# Side-chain replacements in a minibinder against a Taibaiella protein

The surface this binder covers is the edge and adjoining face of a β-sheet in the gliding motility-associated-like protein from Taibaiella. It is largely nonpolar, with a glutamine along the edge and an arginine in a nearby loop. The 65-residue minibinder pairs its first strand with that edge and lays its first helix alongside.

Target sequence: MRNKIVLAFFTAVISSTAFAQQEQSVSSCTDKVMHAELVSLDKSFEQQGFSVIMFNSMSMPSGSYVPVQLNMEQGKMYQINFLASKDFQQYNLTLIDKDRKKLINKKVKQGGSNRLSESFAAPYTGNYIIVLSQKVKGQPEACGGISILKSK

Starting binder sequence: MKEKERRKEIDEAIKEMLDFYKEMGLPLSEKGRTYWFLFLNDGKQFEIRIKKTKDGKLYVEVYEN

A model of the two together, with the target as the first chain:
């Protein structure tokens, strides 16, 4: 169970003190097969000295973007693992830096693997955004698994 | 002390993501809800949701995982 912390912000700074309507209901996605597959993939990297710093299973609306925001340390290696639905038509993983430059930009169409594993050496310490999407035929949403591992 | 610092980190992350959506032309108001995941340096994980009201104002909910 996750704990709900409600912070309300308006578009204007002056209005940021008022709580807006709360939304329940971003479901974590429960797919035991996907979870086990992601754990197994992470273990191969853990044996190489990486540590899991992020692990999540999420419900991804078909064709929509799900950003993942995190800090990375200059000079460290990161492993980014994504599992799309087995029914994917297409999925994308894009890593974006503070200047909005695409450092990784991978697109996989139906017929390719639903597993994507990308190695990344962070060029600076600071904020990065991983943008994930998948399109799934005939379904409004599907599970996606994301994990990130860090060297050292 | 830590809670105050964490709150500041979350606020800054929200501003960054909103700026990212604007700069990249990503829809905040198109057809429903926008959300993302935020991972802090202390290992805490959050899901952040942004909704647009009828008035065109945005409000933010934060869920700790």
């Amino acid at each position: 169970m996750r704990n709900k912390i409600v912070l309300a912000f308006f578009t204007a700074v002056i209005s940021s003190t008022a709580f807006a309507q709360q939304e329940q209901s971003v479901s974590s996605c429960t797919d035991k097969v996907m979870h086990a597959e992601l754990v197994s993939l992470d273990k191969s990297f853990e044996q190489q000295g990486f540590s899991v710093i992020m692990f999540n299973s999420m419900s991804m609306p078909s064709g929509s973007y799900v950003p993942v925001q995190l800090n990375m340390e200059q000079g460290k290696m990161y492993q980014i693992n994504f599992l799309a639905s087995k029914d994917f038509q297409q999925y994308n993983l894009t890593l974006i830096d503070k200047d909005r430059k695409k450092l990784i930009n991978k697109k996989v169409k139906q017929g390719g693997s639903n597993r994507l594993s990308e190695s990344f050496a962070a060029p600076y310490t600071g904020n990065y955004i991983i943008v994930l999407s998948q399109k799934v035929k005939g379904q409004p949403e599907a599970c996606g698994g994301i994990s990130i591992l860090k060297s050292k | 002390m830590k809670e105050k610092e964490r709150r500041k980190e979350i606020d800054e992350a929200i501003k960054e993501m909103l700026d990212f959506y604007k700069e990249m032309g990503l829809p905040l108001s198109e057809k429903g809800r926008t959300y993302w995941f935020l991972f802090l340096n202390d290992g805490k994980q959050f899901e952040i949701r942004i909704k647009k009201t009828k008035d065109g104002k945005l409000y933010v909910e934060v869920y700790e995982n």

Nothing here is measured: all structures and effects on binding are computed predictions. Each mutant is built on the running best, initially the starting design. Residues belong to the binder unless marked as the target's.

## Mutant 1: Ser17, Asp47, Leu59

Serine in place of Met17, aspartate in place of Glu47 and leucine in place of Tyr59 are together predicted to compromise affinity. At the start, Met17 rests against target Pro67, Gln69 and Ile129, Glu47 meets target Val26, and Tyr59 hydrogen-bonds to target Gln21. The mutant cannot be placed reliably, so its contacts are unknown. Losing methionine's nonpolar bulk is one possible cause.

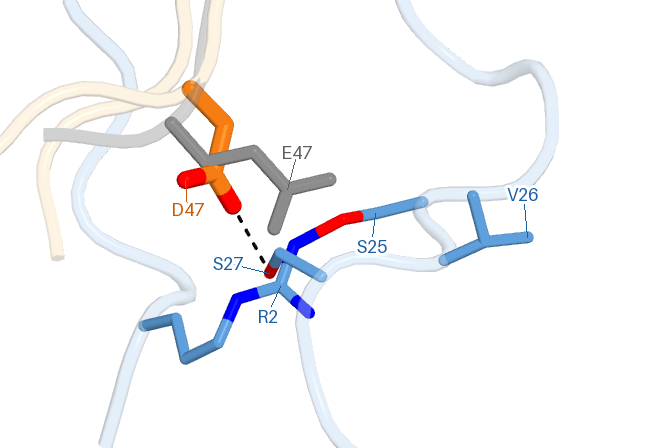
Aspartate in place of Glu47 near target Ser25, Val26 and Ser27, with the old side chain gray, the new one orange and target residues blue. In every panel, a dashed line is a polar contact in that particular model; the text follows the consensus of the predictions, so the two can differ.

## Mutant 2: Phe17, Thr19, Ile23

With phenylalanine in place of Met17, threonine in place of Asp19 and isoleucine in place of Glu23, predicted binding deteriorates sharply. Glu23 normally forms a salt bridge with target Arg100, which Asp19 also grazes. No dependable complex emerges. Removing both acids may cost that attraction, and a rigid ring may not fit where flexible methionine does.

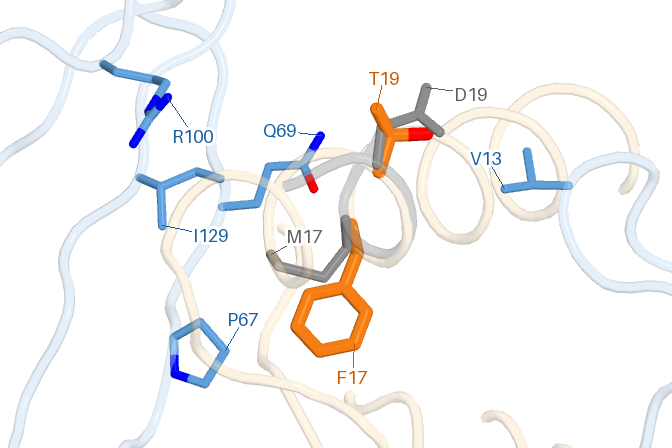
Phenylalanine in place of Met17 and threonine in place of Asp19, with target Pro67, Gln69, Arg100 and Ile129.

## Mutant 3: Asp37

With aspartate in place of Phe37, modelled affinity moves steeply downward. Phe37, on the first strand, lies against target Met58, Val66 and Val68 while its backbone pairs with target Pro67 and Gln69. The mutant's position is uncertain, but a short, charged side chain probably covers this nonpolar patch poorly and is costly to strip of water.

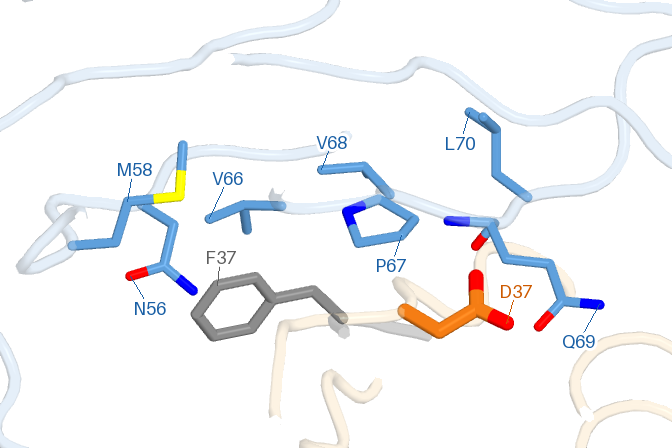
Aspartate in place of Phe37, laid onto the earlier design's pose, with target Met58, Val66 and Val68.

## Mutant 4: Glu11, Phe13

Glutamate in place of Asp11 and phenylalanine in place of Ala13 amount to a predicted setback. In the starting helix, Asp11 brushes target Phe9 and the Ala13 backbone hydrogen-bonds to target Gln69. A large ring might crowd that close approach, though there is no trustworthy mutant complex to check.

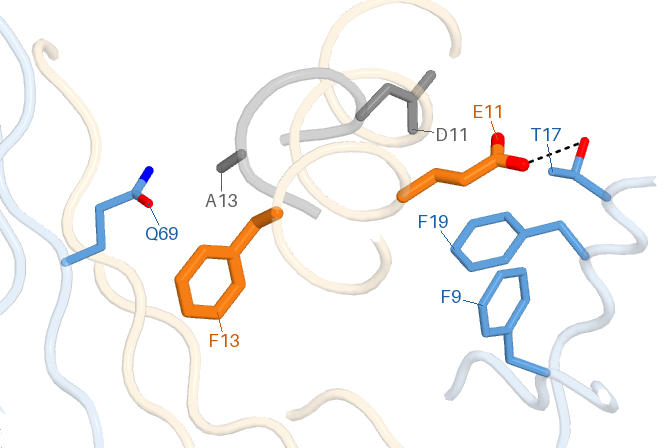
Glutamate in place of Asp11 and phenylalanine in place of Ala13, with target Phe9 and Gln69.

## Mutant 5: Lys23, Gln61

The computed outcome of lysine in place of Glu23 and glutamine in place of Glu61 is a loss of binding. Glu61 only skims target Leu7 and target Glu23, whereas binder Glu23 pairs with target Arg100. The new contacts are unresolved, but repulsion between lysine and that arginine is plausible. The starting design remains the running best.

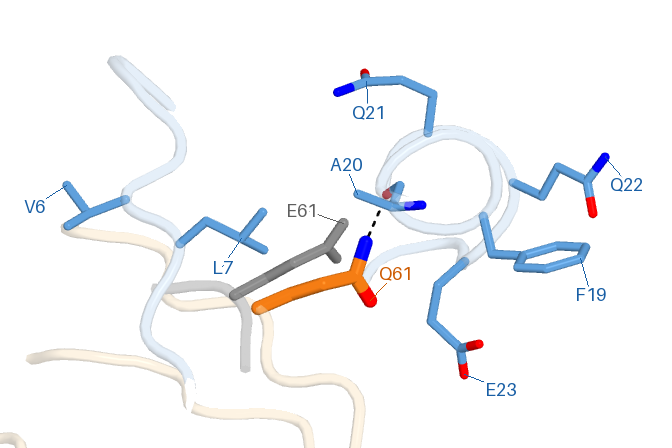
Glutamine in place of Glu61, with target Leu7, Gln21 and Glu23.

## Mutant 6: Phe36, His49

Phenylalanine in place of Trp36 and histidine in place of Arg49 are predicted to boost affinity. Phe36 keeps tryptophan's contact with target Pro67 but gives up its hydrogen bond to target Gln69. On the second strand, His49 meets target Val26 as arginine does.

Elsewhere, Arg33 gains a hydrogen bond to target Ser59, Tyr35 reaches target Ser27 and Phe37 reaches target Asn56. The smaller side chains may let the sheet settle closer, though neither can be credited alone. Both carry forward in the new running best.

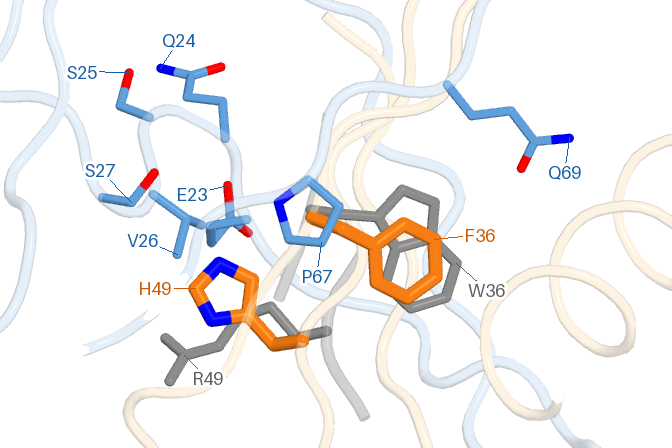
Histidine in place of Arg49 and phenylalanine in place of Trp36, with target Val26, Pro67 and Gln69.

## Mutant 7: Ile36, Asp41

With isoleucine in place of Phe36 and aspartate in place of Asn41, binding is expected to deteriorate greatly. The replacements remove the ring beside target Pro67 and alter a loop amide that hydrogen-bonds to target Asn71. The mutant has no convincing placement. Aromatic faces stack well on proline, which isoleucine may fail to mimic, but the added charge could also matter.

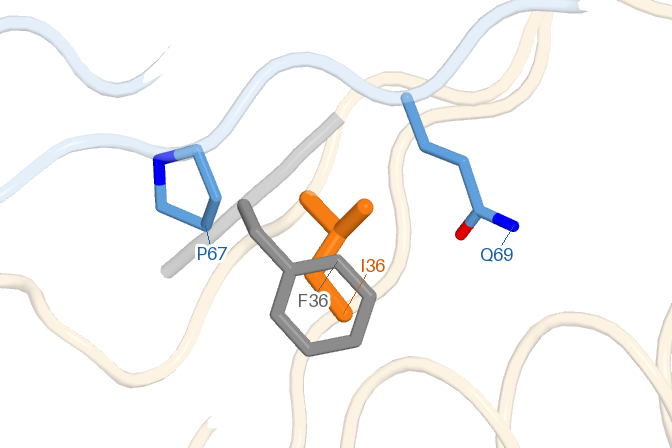
Isoleucine in place of Phe36, with target Pro67 and Gln69.

## Mutant 8: Ser21, Tyr49

With serine in place of Tyr21 and tyrosine in place of His49, computed affinity drops far. In the running best, Tyr21 reaches from the helix to target Pro67, and His49 touches target Val26. The new arrangement is uncertain. Serine is probably too short to cover the proline, and tyrosine may fit poorly at position 49.

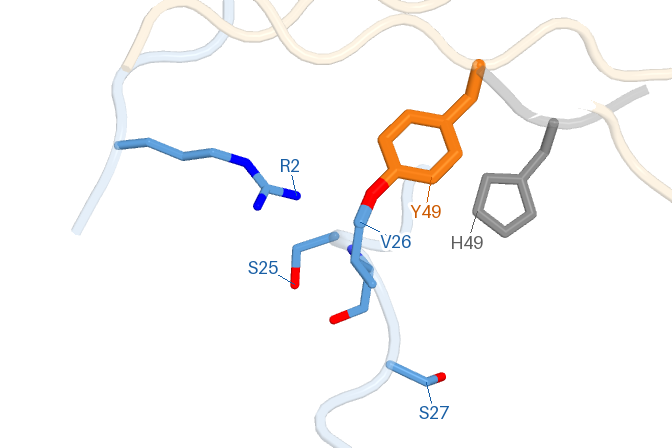
Tyrosine in place of His49, with target Ser25, Val26 and Ser27.

## Mutant 9: Tyr37

Tyrosine in place of Phe37 is, in summary, a predicted setback. The ring keeps its backbone pairing and the same target neighbours: Met54, Asn56, Met58, Val66 and Val68. However, Arg33 loses its links to target Ser59 and Glu141, and Tyr35 leaves target Ser27, while Ala13 and Phe39 gain contacts. The hydroxyl may sit uneasily in this mostly nonpolar site and nudge the strand.

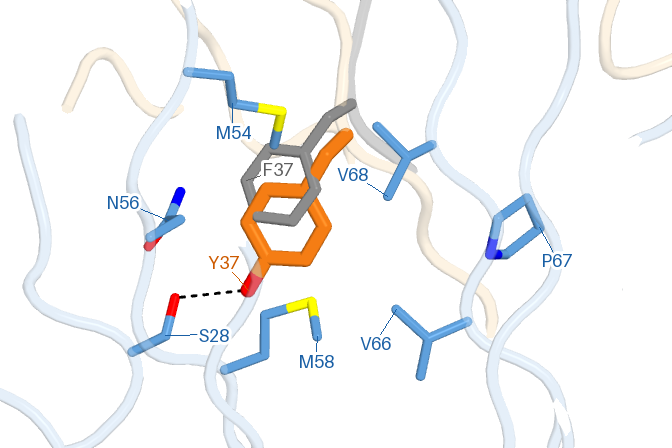
Tyrosine in place of Phe37, with target Met54, Asn56, Met58, Val66 and Val68.

## Mutant 10: Met59, Arg61

The modelled outcome of methionine in place of Tyr59 and arginine in place of Glu61 is weaker binding. On the third strand, position 59 loses its contact with target Ala8, while position 61 goes from glancing contacts to a salt bridge with target Glu23. The binder shifts, and Arg33 loses its hydrogen bond to target Ser59. The new charge pair apparently does not repay these changes.

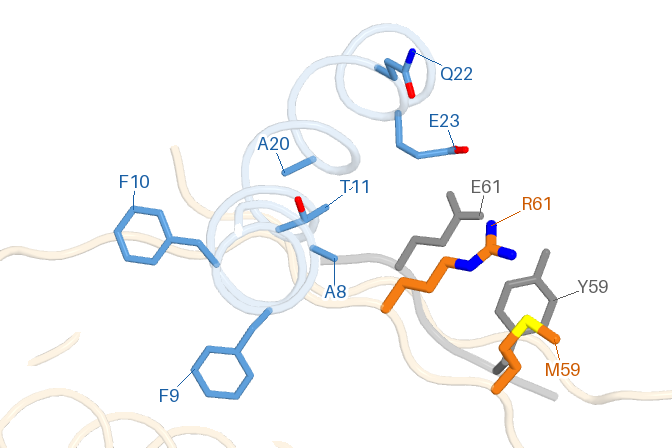
Arginine in place of Glu61 and methionine in place of Tyr59, with target Ala8, Phe9 and Glu23.

## Mutant 11: Tyr26

Tyrosine in place of Leu26 strongly boosts predicted affinity. From the loop after the helix, leucine touches target Tyr65; tyrosine keeps that contact and extends to target Val131. Tyr35 gains target Met58 and Lys57 gains target Ile14, although Glu16 loses its salt bridge with target Arg100.

This lone replacement accounts for the gain, probably because the longer aromatic side chain covers more of the nonpolar face. The mutant becomes the running best.

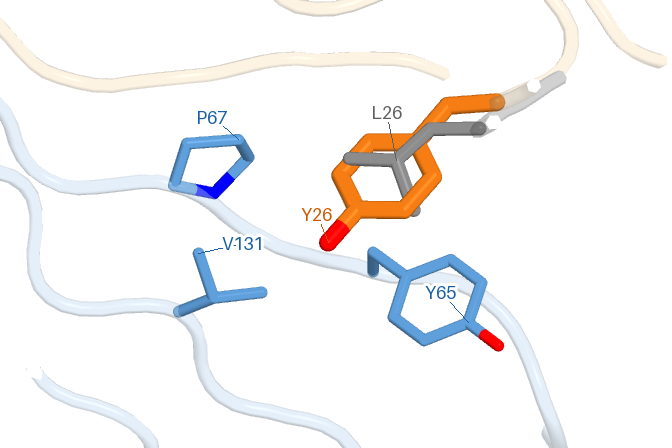
Tyrosine in place of Leu26, with target Tyr65, Pro67 and Val131.

## Mutant 12: Phe24

With phenylalanine in place of Met24, modelled binding deteriorates severely. Methionine lightly touches target Ile96, and the new ring only grazes target Tyr65. Meanwhile, Tyr26 loses both target Tyr65 and Val131, and Tyr35 loses target Met58. Phe24 seems to dislodge Tyr26 without taking over its role, a cost that gains at Ala13, Glu16 and Phe20 do not offset.

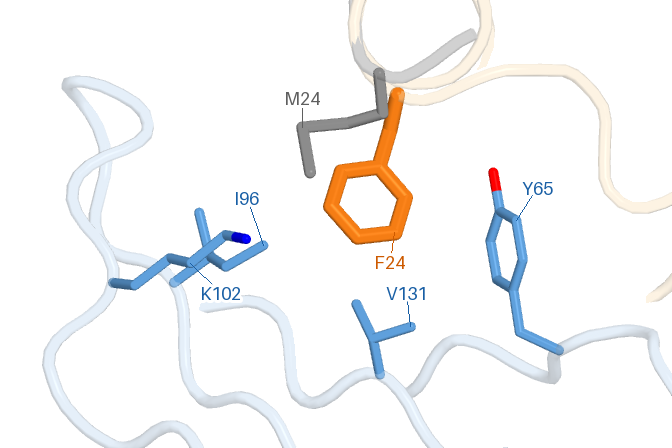
Phenylalanine in place of Met24, with target Tyr65, Ile96 and Val131.

## Mutant 13: Phe14, Met26, Ile59

With phenylalanine in place of Ile14, methionine in place of Tyr26 and isoleucine in place of Tyr59, expected affinity moves sharply downward. Beforehand, Ile14 has no lasting target contact, Tyr26 spans target Tyr65 and Val131, and Tyr59 lies on target Ala8 and Phe9. Losing the ring at 26 is a reasonable suspect, but the mutant yields no reliable complex and the other replacements may contribute.

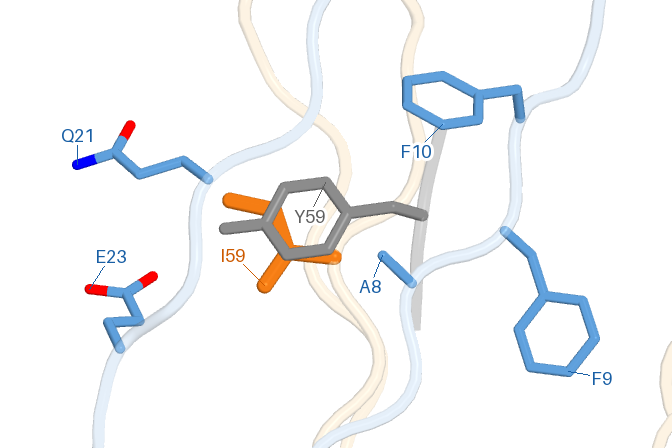
Isoleucine in place of Tyr59, with target Ala8, Phe9 and Phe10.

## Mutant 14: Tyr20, Glu35, Ile38

Tyrosine in place of Phe20, glutamate in place of Tyr35 and isoleucine in place of Leu38 add up to a large predicted setback. Phe20 nests among target Ile96, Arg100, Ile129 and Val131. Tyr35 covers target Ser27, Met58 and Val66 and hydrogen-bonds to the target Ser59 backbone, while Leu38 merely brushes target Gln69. The mutant's contacts cannot be assigned, but added polarity at either aromatic site could be costly.

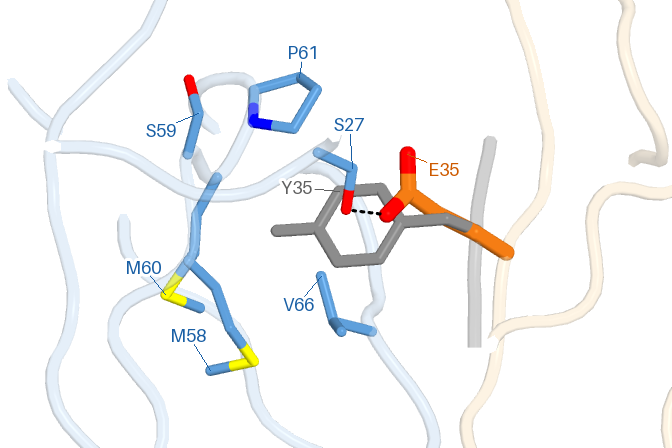
Glutamate in place of Tyr35, with target Ser27, Met58, Ser59 and Val66.

## Mutant 15: Ile17, Lys61

The predicted outcome of isoleucine in place of Met17 and lysine in place of Glu61 is a heavy loss of binding. Ile17 keeps target Gln69 but loses target Pro67 and Ile129. Position 61 trades contact with target Val6 for a faint touch on target Leu7. Glu16 and Tyr21 gain polar contacts, while Tyr35 and Lys57 lose packing. Branched isoleucine may lack methionine's reach, though its effect is not isolated.

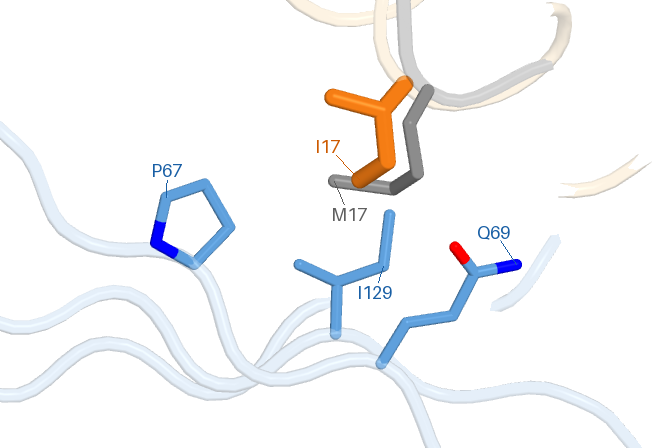
Isoleucine in place of Met17, with target Pro67, Gln69 and Ile129.

## Mutant 16: Thr60, Lys62, Thr65

Threonine in place of Val60, lysine in place of Val62 and threonine in place of Asn65 compromise computed affinity. The original residues hold the target's N-terminal segment, through a backbone hydrogen bond to its Ala8 and contacts with its Leu7 and Arg2, respectively. None of the new residues keeps a steady contact, and the binder shifts. Releasing that segment may explain the loss.

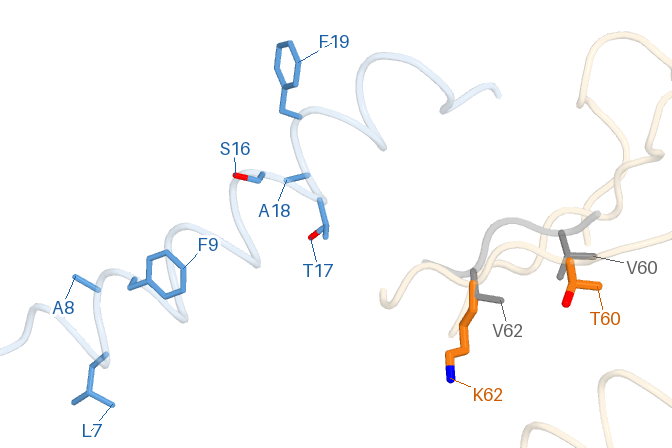
Lysine in place of Val62 and threonine in place of Val60, with target Leu7, Ala8 and Phe9.

## Mutant 17: Asp23, Gln39, Leu47

With aspartate in place of Glu23, glutamine in place of Phe39 and leucine in place of Glu47, binding is predicted to improve. Asp23 preserves the salt bridge with target Arg100. Gln39 gives up target Val68 and Leu70, keeps target Met54 and the strand pairing, and adds a hydrogen bond to the target Ile53 backbone. Leu47 exchanges hydrogen bonds to target Ser25 and Ser27 for packing against the latter.

Ala13 and Glu16 recover their bonds to target Gln69 and Arg100, while Tyr35, Phe37 and Lys57 shed some packing. An amide may suit the accessible target backbone near position 39, but the gain belongs to the three replacements together. All carry forward.

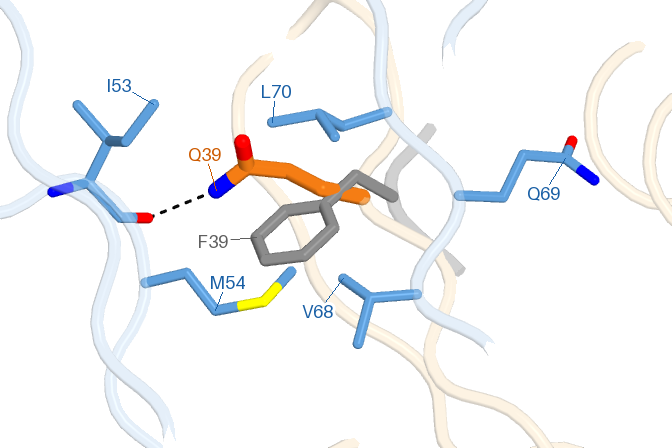
Glutamine in place of Phe39, with target Ile53, Met54 and Gln69.

## The resulting design

Mutant 17 is the overall best, predicted to bind far better than the start. It carries Asp23, Tyr26, Phe36, Gln39, Leu47 and His49, and its interface is modelled with confidence.

Final binder sequence: MKEKERRKEIDEAIKEMLDFYKDMGYPLSEKGRTYFFLQLNDGKQFLIHIKKTKDGKLYVEVYEN

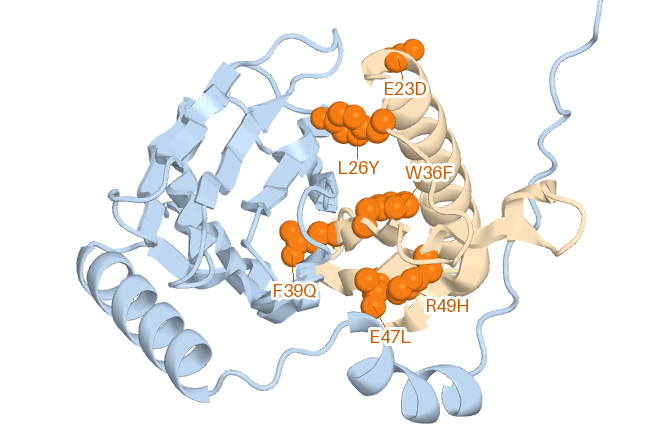
The whole final complex, with the target pale blue, the binder pale orange and side chains that differ from the start as orange spheres.

## What this target wants from a binder

The predictions favor a strand paired with target Pro67 and Gln69 through binder positions 37 and 39, flanked by well-fitted nonpolar side chains. Single replacements give the clearest guidance: phenylalanine at 37 against target Met58, Val66 and Val68, and tyrosine at 26 across target Tyr65 and Val131.

Combined replacements suggest, less firmly, flexible methionine at 17, phenylalanine at 20, tyrosine at 35, rings at 21 and 36 around target Pro67, and an acid at 23 facing target Arg100. Glutamine at 39, leucine at 47 and histidine at 49 are favored only as parts of combinations.

The predictions disfavor an acid or hydroxyl at 37, a phenyl ring at 24 and, more tentatively, a positive charge at 23 or polar residues at 60 and 62. An extra salt bridge appears to be a poor trade for lost packing on the target's nonpolar face.